# Substitutions in a nanobody against a Tenacibaculum lipocalin-like protein

The starting design was a 118-residue nanobody, modelled with its CDR3 loop across the strands of a lipocalin-like domain-containing protein from Tenacibaculum. All structures and binding outcomes described here were computed, not measured.

Target: MKKLVLALFLGLLTFTVKAQEVETILTSGKWFIESIQEKGEEPELASNKTDEWLVFSKDGKVEENHFGDSKTFSWTYDKSKKMIKLSGDETIFHRVIEISESKLIIELVEDLENSDDNLMITYIK

Starting design: QVQLQESGGGLVQPGGSLRLSCAASGFTFSKYRMSWVRQAPGEGREWVSSITHKNGRTYYADSVKGRFTIARDNVKNTLYLLMDSLKSDDTAVYYCARQRGLLIYLSWGQGTQVTVSS

This is the structural model for those sequences.
């Protein structure tokens, strides 16, 4: 009884912590671009990884830095769709494919009804 | 392989004009936002202008508004920067850059030198 209950509790805790941590992990530090992958193609490494980064803030702002110049956009996260909505001069959707303390893989969604042009983008911390 | 190759730079007097070109290959040009970024000697890179892929909206740094015009030709896979009323502060290496997402710079050309000097 005790060992079985402990194993179930640890399994539930691990799953719950991961599911509840998406926004916490997003807002936990700087995300540097690593690579992109077009559908059906090989991944392509980014050439300026250290000079380009994103910082998500809990107040609903995301800061984008390019070579020392920063811009701020708005973001929201839809947990049911695993979708980040980014708002500024245009609206962009990023579907979260994988997220951990060191890695974020998103699918850039330009047409919610057609995924043929979607990109996979990998960020690292 | 993604390739971006800039051309059209050179030496010009203040008040002169230049047209820069960037030939693109190895990717679907019409799917990407494209930008010009410049780097003056001893300085960091400075964003100059961007043009979107969907509807061709253009954006300019305040330092070049009214003087520079960005354009794209999706048939020839070429990006342009028309530079008028050039000043000595415009002296830099000009880079063509491929973007997507939140203006993340994915690929760069080798650059073309623009020198504005009397």
């Amino acid at each position: 009884m005790k060992k079985l209950v402990l194993a179930l509790f640890l399994g539930l805790l691990t799953f719950t912590v991961k599911a509840q941590e998406v926004e916490t992990i997003l807002t936990s530090g700087k995300w540097f671009i690593e690579s992109i992958q077009e559908k059906g193609e090989e991944p392509e490494l980014a050439s300026n990884k250290t000079d380009e980064w994103l910082v998500f803030s809990k107040d609903g702002k995301v800061e984008e830095n390019h070579f020392g110049d920063s811009k701020t956009f708005s973001w929201t996260y839809d947990k049911s769709k695993k979708m980040i909505k980014l708002s500024g001069d245009e609206t962009i959707f990023h579907r979260v494919i994988e997220i951990s303390e060191s890695k974020l893989i998103i699918e850039l969604v330009e047409d919610l009804e057609n995924s043929d042009d979607n990109l996979m983008i990998t960020y690292i911390k | 392989q993604v390739q971006l190759q800039e051309s059209g730079g050179g030496l010009v007097q203040p008040g002169g004009s230049l047209r820069l070109s960037c030939a693109a290959s190895g990717f679907t040009f019409s799917k990407y936002r494209m930008s010009w970024v410049r780097q003056a000697p001893g300085e960091g890179r400075e964003w100059v202008s961007s043009i979107t892929h969907k509807n061709g909206r253009t954006y300019y740094a305040d330092s070049v508004k009214g003087r520079f015009t960005i354009a794209r030709d999706n048939v020839k896979n070429t990006l342009y920067l028309l530079m008028d009323s050039l000043k000595s502060d415009d002296t830099a290496v000009y880079y063509c850059a491929r973007q997507r997402g939140l203006l993340i710079y994915l690929s760069w050309g080798q650059g073309t030198q623009v020198t504005v000097s009397s």

Numbering runs sequentially along each chain, not by an antibody scheme. Binder residues 102 to 106 lay against a partly hydrophobic target surface that included I36, H66, F73 and I92. Around them, binder K31, R33, R98 and R100 formed salt bridges with target D117, E90, E44 and E110, respectively, while framework R45 and W108 rested against target F67. Each trial began from the best design so far, and only improvements were carried forward.

Trial 1. Y59W enlarged a CDR2 residue that grazed target D89. With this substitution, affinity was predicted to stay about the same, and Y59 was retained. The tryptophan only brushed target D89 and E90, suggesting that the extra bulk found little to grip.

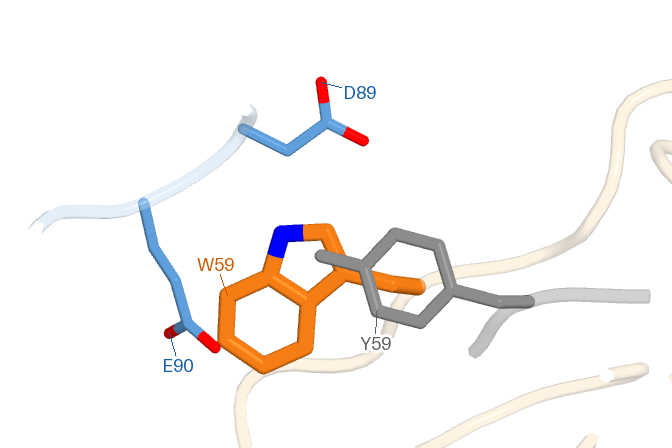
Y59W near target D89 and E90, with the old side chain gray, the new one orange and target residues blue. Only one of the repeated predictions is pictured each time, with dashes for its possible hydrogen bonds; the text goes by what most predictions agree on, which may be fewer bonds.

Trial 2. F27L and R33L changed CDR1, where F27 had no stable target contact and R33 paired with target E90. The variant's predicted affinity fell below that of the starting design. No reliable pose emerged. Loss of the salt bridge was a plausible cause, although F27 may have supported the loop.

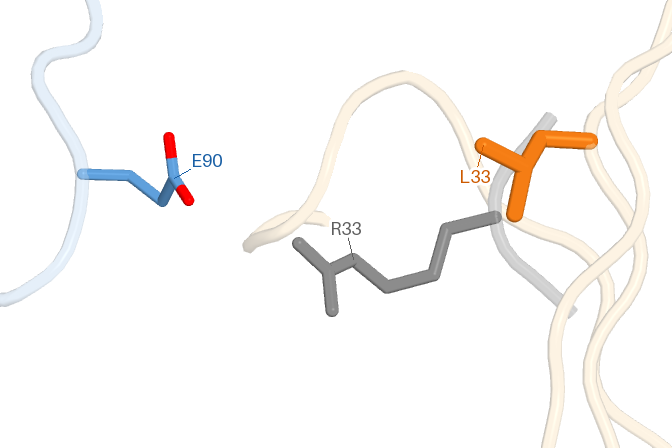
R33L beside target E90.

Trial 3. K31S replaced the CDR1 partner of target D117, and Y105K replaced a CDR3 ring lying against target E52, H66 and F67. This binder was predicted to engage the target less tightly than the starting design. It could not be placed with confidence, and either the lost charge pair or the altered packing could have been responsible.

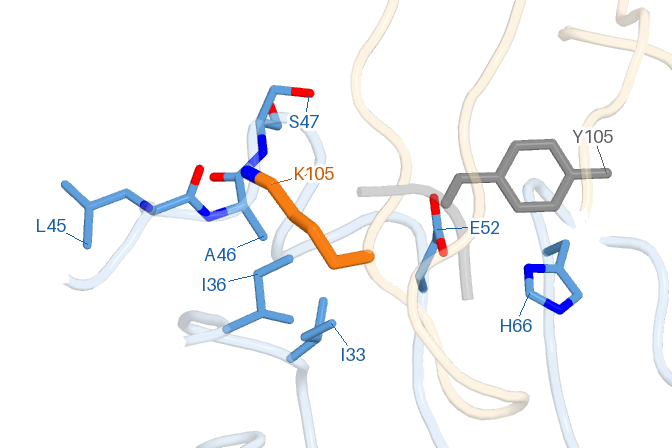
Y105K laid onto the earlier pose, near target I36, E52 and H66.

Trial 4. Y105N put a small amide in place of the same ring, at a position whose backbone hydrogen-bonded to target E52. As a result, predicted affinity increased, and the substitution was kept. N105 made only light contacts, but the pose shifted: framework W47 gained a backbone hydrogen bond with target F67 and packed against F67 and D69. Removing the ring may have let the framework settle there, outweighing lost CDR1 bonds to target D117 and E38.

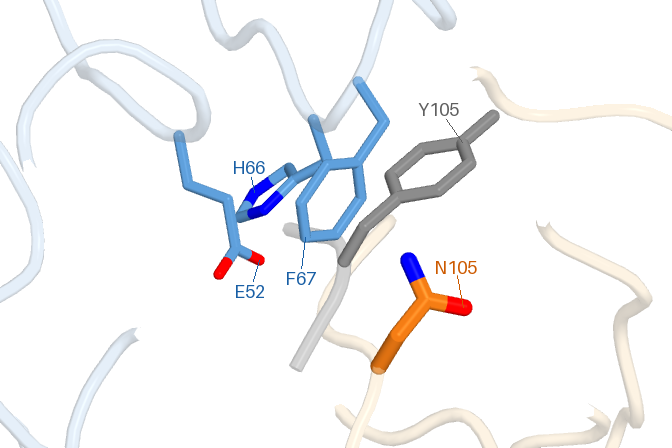
Y105N with target E52, H66 and F67.

Trial 5. G101N and L102Y altered CDR3, where the G101 backbone bonded to target E110 and L102 lay against target F73, L86 and I92. With this pair, affinity was expected to decrease sharply. The complex had no dependable pose. Both residues grew, so crowding was possible at either.

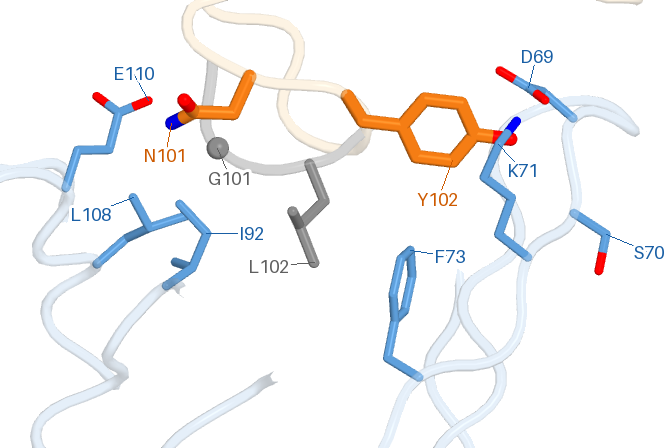
G101N and L102Y laid onto the earlier pose, near target F73, I92 and E110.

Trial 6. R98N and R100N removed two CDR3 charges. Both arginines now paired with target E38, and R100 also with target E110. The variant's computed affinity sank far below that of the best design so far. Its placement was uncertain, but neutral amides presumably could not replace salt bridges to this acidic patch.

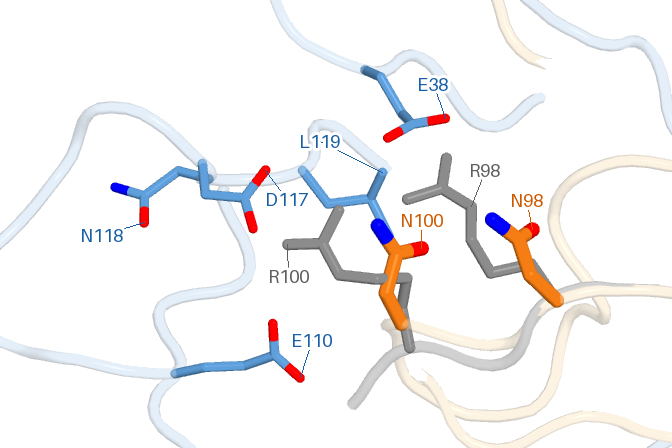
R98N and R100N laid onto the earlier pose, near target E38, E110 and D117.

Trial 7. R100K and G101A changed two neighbours that held target E110, through side chain and backbone respectively. The binder bearing them was predicted to engage far less tightly, and no convincing pose was found. Since the charge was preserved, the likely cause was the loss of arginine's shape or glycine's backbone freedom.

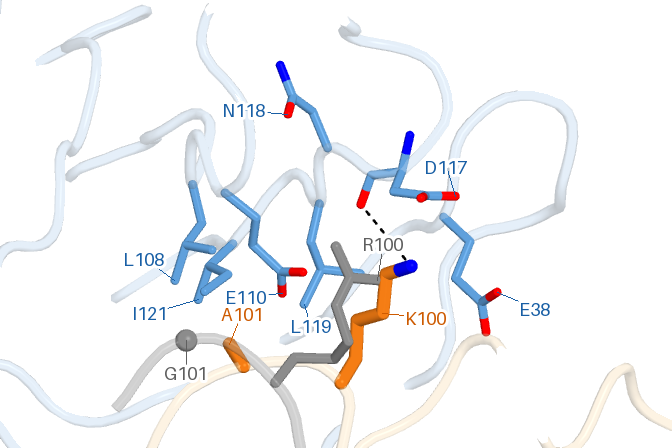
R100K and G101A with target E38, L108, E110 and D117.

Trial 8. R33Y and G101F put aromatic rings at positions that had bonded to target E90 and E110, respectively. Modelled affinity decreased as a result. The pose was unresolved, and the missing charge could not be separated from the added bulk as an explanation.

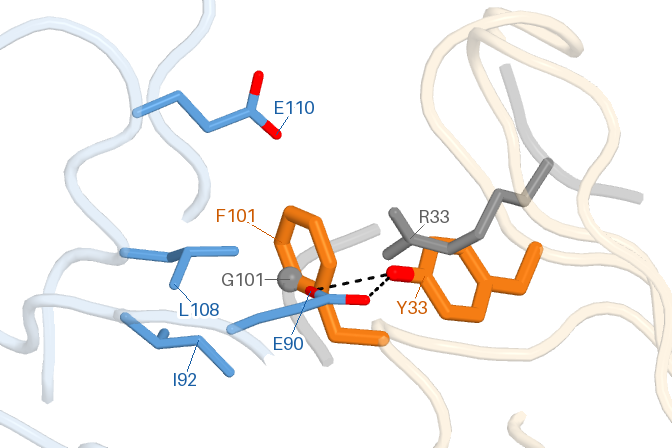
R33Y and G101F with target E90, I92, L108 and E110.

Trial 9. R100G removed the side chain bridging target E38 and E110, while N105S shortened one that skimmed target H66 and F67. With both in place, affinity was expected to drop steeply. No reliable complex emerged. R100G gave up more interactions and seemed the likelier cause, though it was not tested alone.

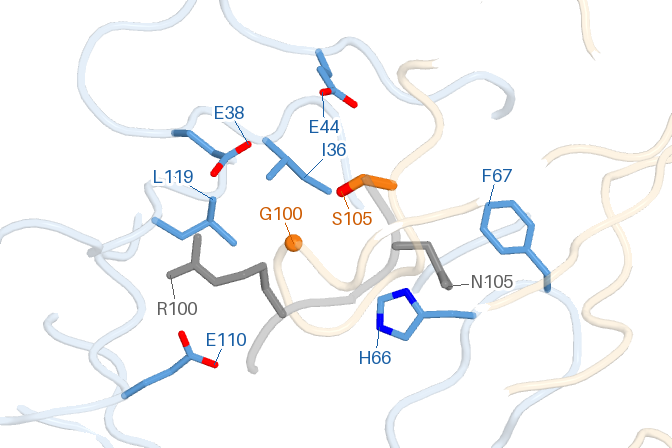
R100G and N105S laid onto the earlier pose, near target E38, H66, F67 and E110.

Trial 10. R33Y again removed the partner of target E90, and L102I moved the branch point of a side chain resting on target F73, L86 and I92. The variant's predicted affinity fell far below that of the best design so far, with no trustworthy pose. Every replacement of R33 had fared poorly, suggesting that its charge mattered, but each had come with a second substitution.

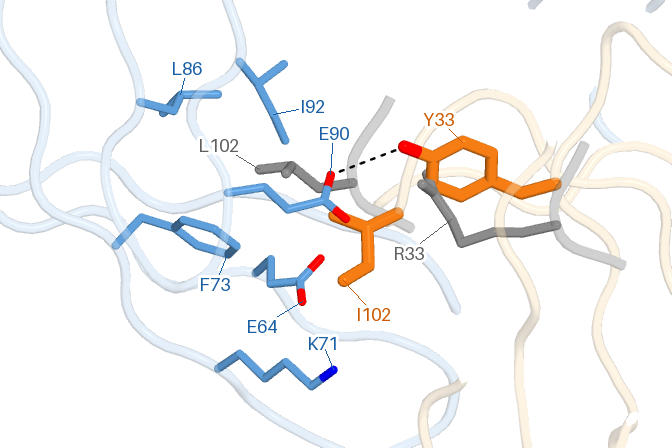
R33Y and L102I with target F73, L86, E90 and I92.

Trial 11. L103I reshaped a CDR3 residue touching target E64, H66, D69 and K71, and N105Y restored tyrosine in place of the loosely engaged amide. This binder was predicted to hold the target less tightly. I103 made a backbone hydrogen bond to target H66 and Y105 packed against that histidine, but the pose shifted and binder W47 lost its contacts. This mirrored trial 4 and suggested that a ring at 105 hindered framework docking.

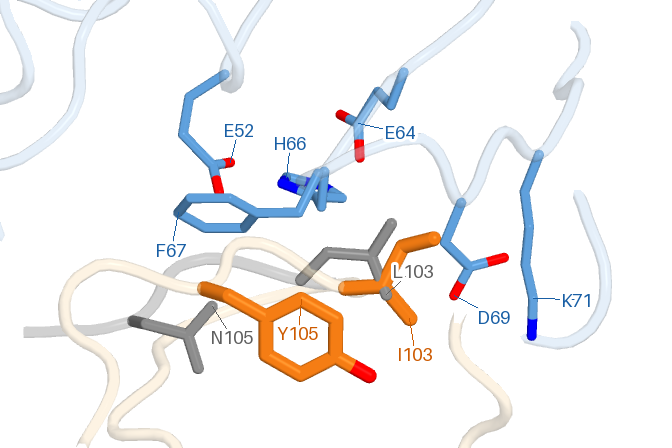
L103I and N105Y with target E52, E64, H66 and F67.

Trial 12. R100K changed the partner of target E38 and E110, and L103G removed the side chain lying across target E64, H66, D69 and K71. As a result, predicted affinity increased greatly, and both were kept. K100 retained the salt bridge to target E110, and the G103 backbone bonded to target H66. Binder I104 gained packing against target I36 and L119, while binder R57 paired with target D89. Shedding leucine from a polar surface may have seated the loop better, although neither substitution was isolated. Lysine's acceptance here cast suspicion on G101A in trial 7.

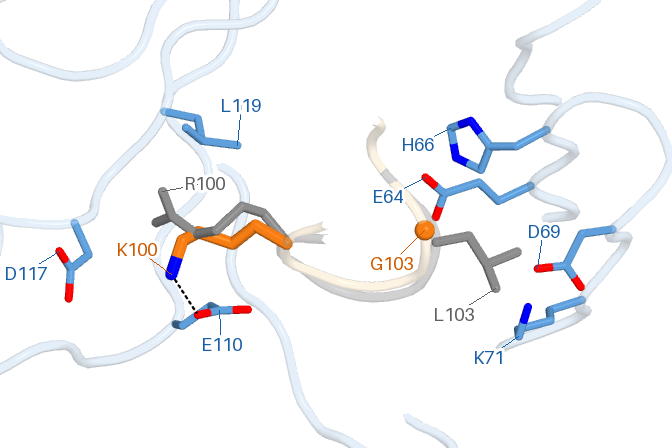
R100K and L103G with target E64, H66, E110 and L119.

Trial 13. N105D made acidic a residue now hydrogen-bonded to target E52, and L106Y enlarged its neighbour, which rested on target E38 and L119. With these substitutions, affinity was expected to fall markedly. The binder could not be placed reliably. Repulsion from target E52 and crowding by tyrosine were both plausible.

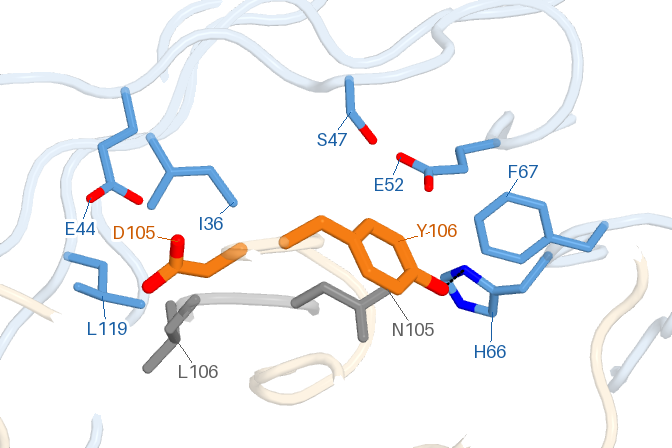
N105D and L106Y with target I36, E44, E52 and L119.

Trial 14. L102Y replaced the leucine against target F73 and I92, and N105Q lengthened the amide bonded to target E52. The variant's predicted affinity rose above that of the best design so far, and both were kept. Y102 preserved the packing, reached target E64 and E90, and hydrogen-bonded to the backbone of target G88 and E90. Q105 lay against target F67 and bonded to E52 through its own backbone. Tyrosine appeared to suit a hydrophobic patch with a polar rim, though Q105 may have shared the credit. In hindsight, G101N became the stronger suspect in trial 5.

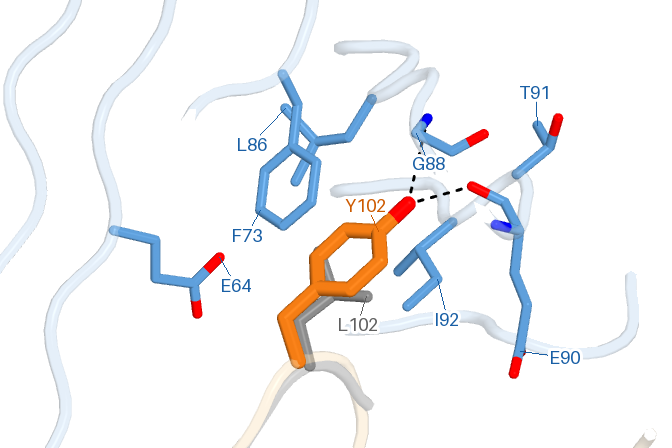
L102Y with target E64, F73, G88, E90 and I92.

Trial 15. I104P constrained the CDR3 backbone where isoleucine touched target I33, I36, H66 and I121. The binder bearing proline was predicted to engage about as tightly, so I104 stayed. Proline kept those contacts and added target L119, but binder G103 lost its bond to target H66. Gains and losses apparently cancelled.

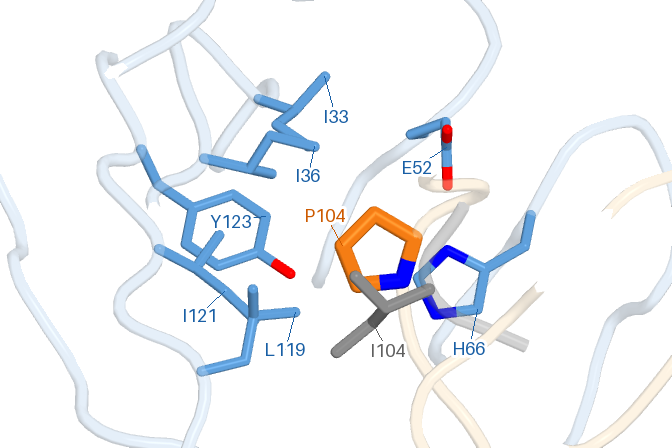
I104P with target I33, I36, H66, L119 and I121.

Trial 16. G101E added an acidic side chain where the backbone bonded to target E110. Computed affinity decreased as a result. E101 packed against target L108 and E110 but brought its charge close to E90 and E110. Repulsion probably contributed, although the poor showing of variants with neutral replacements suggested a broader need for glycine's size or flexibility.

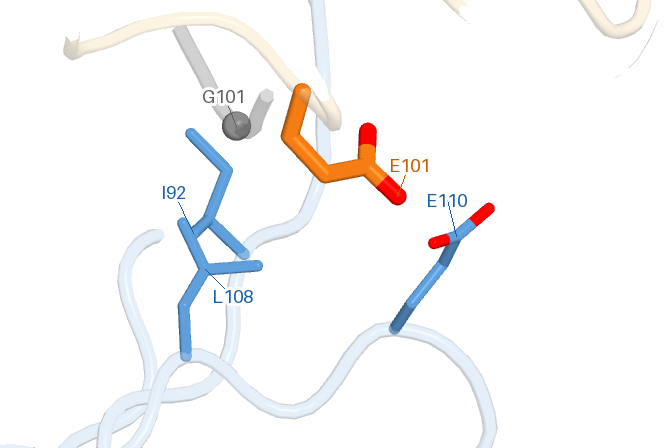
G101E with target I92, L108 and E110.

Trial 17. K100R restored arginine where lysine touched target E110, D117 and L119, and G101F replaced the glycine bonded to E110. With this pair, affinity was expected to decrease sharply. R100 kept the salt bridge, and F101 packed against target E90 and I92 but lacked glycine's backbone bond. The new packing apparently could not compensate, though the arginine may also have contributed.

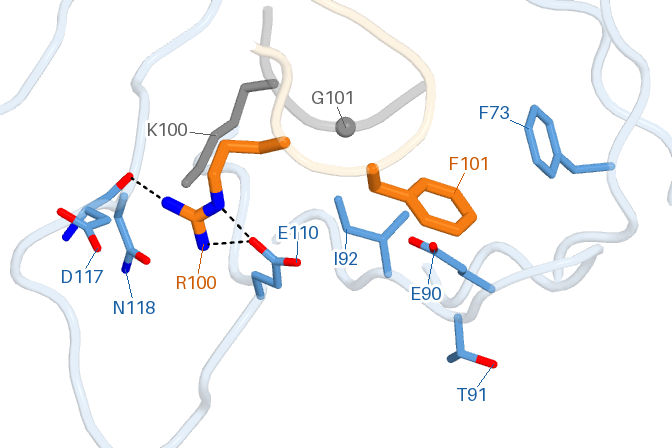
K100R and G101F with target E90, I92, E110 and D117.

Trial 18. S50L enlarged a CDR2 serine in slight contact with target D69. The variant's predicted affinity sank far below that of the best design so far. Leucine found no lasting contact, binder R33 swapped target D69 for E90 and E110, and binder W47 lost its hold on target F67. The bulk probably disturbed the adjoining framework contact.

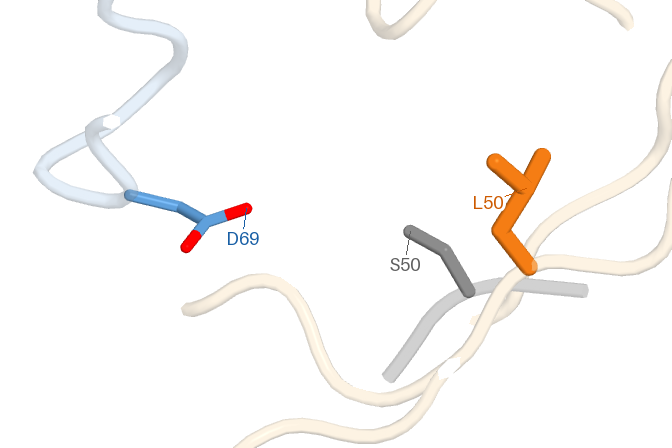
S50L beside target D69.

The best design overall came from trial 14. It carried R100K, L102Y, L103G and Y105Q relative to the start, with a confidently modelled interface and much stronger predicted binding.

Final design: QVQLQESGGGLVQPGGSLRLSCAASGFTFSKYRMSWVRQAPGEGREWVSSITHKNGRTYYADSVKGRFTIARDNVKNTLYLLMDSLKSDDTAVYYCARQKGYGIQLSWGQGTQVTVSS

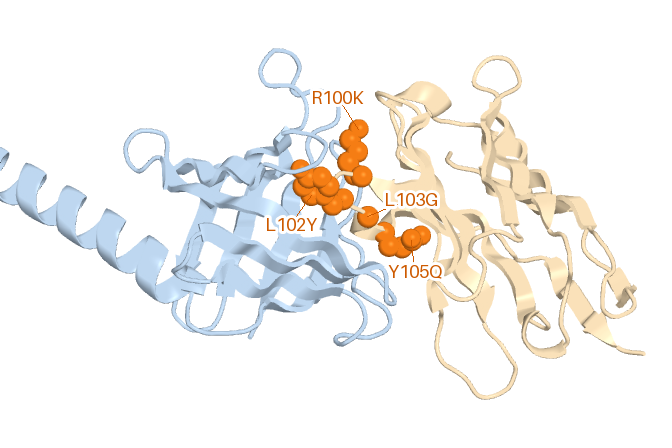
The final complex, with the target pale blue, the binder pale orange and side chains that differ from the start as orange spheres.

The predictions favored an interface carried by CDR3. It had a positive residue at 100 against target E110, glycines at 101 and 103 bonding to target E110 and H66, and tyrosine at 102 over target F73 and I92. Nonpolar side chains suited 104 and 106, and an amide suited 105. Around this core, basic binder residues 31, 33, 54, 57 and 98 met the target's acids, while binder W47 held target F67 with a small residue nearby at 50. The predictions argued against replacing G101 or adding bulk at 50, and against a ring at 105. Less certainly, because the evidence came from paired substitutions, they disfavored removing the positive charges or placing an acid beside target E52.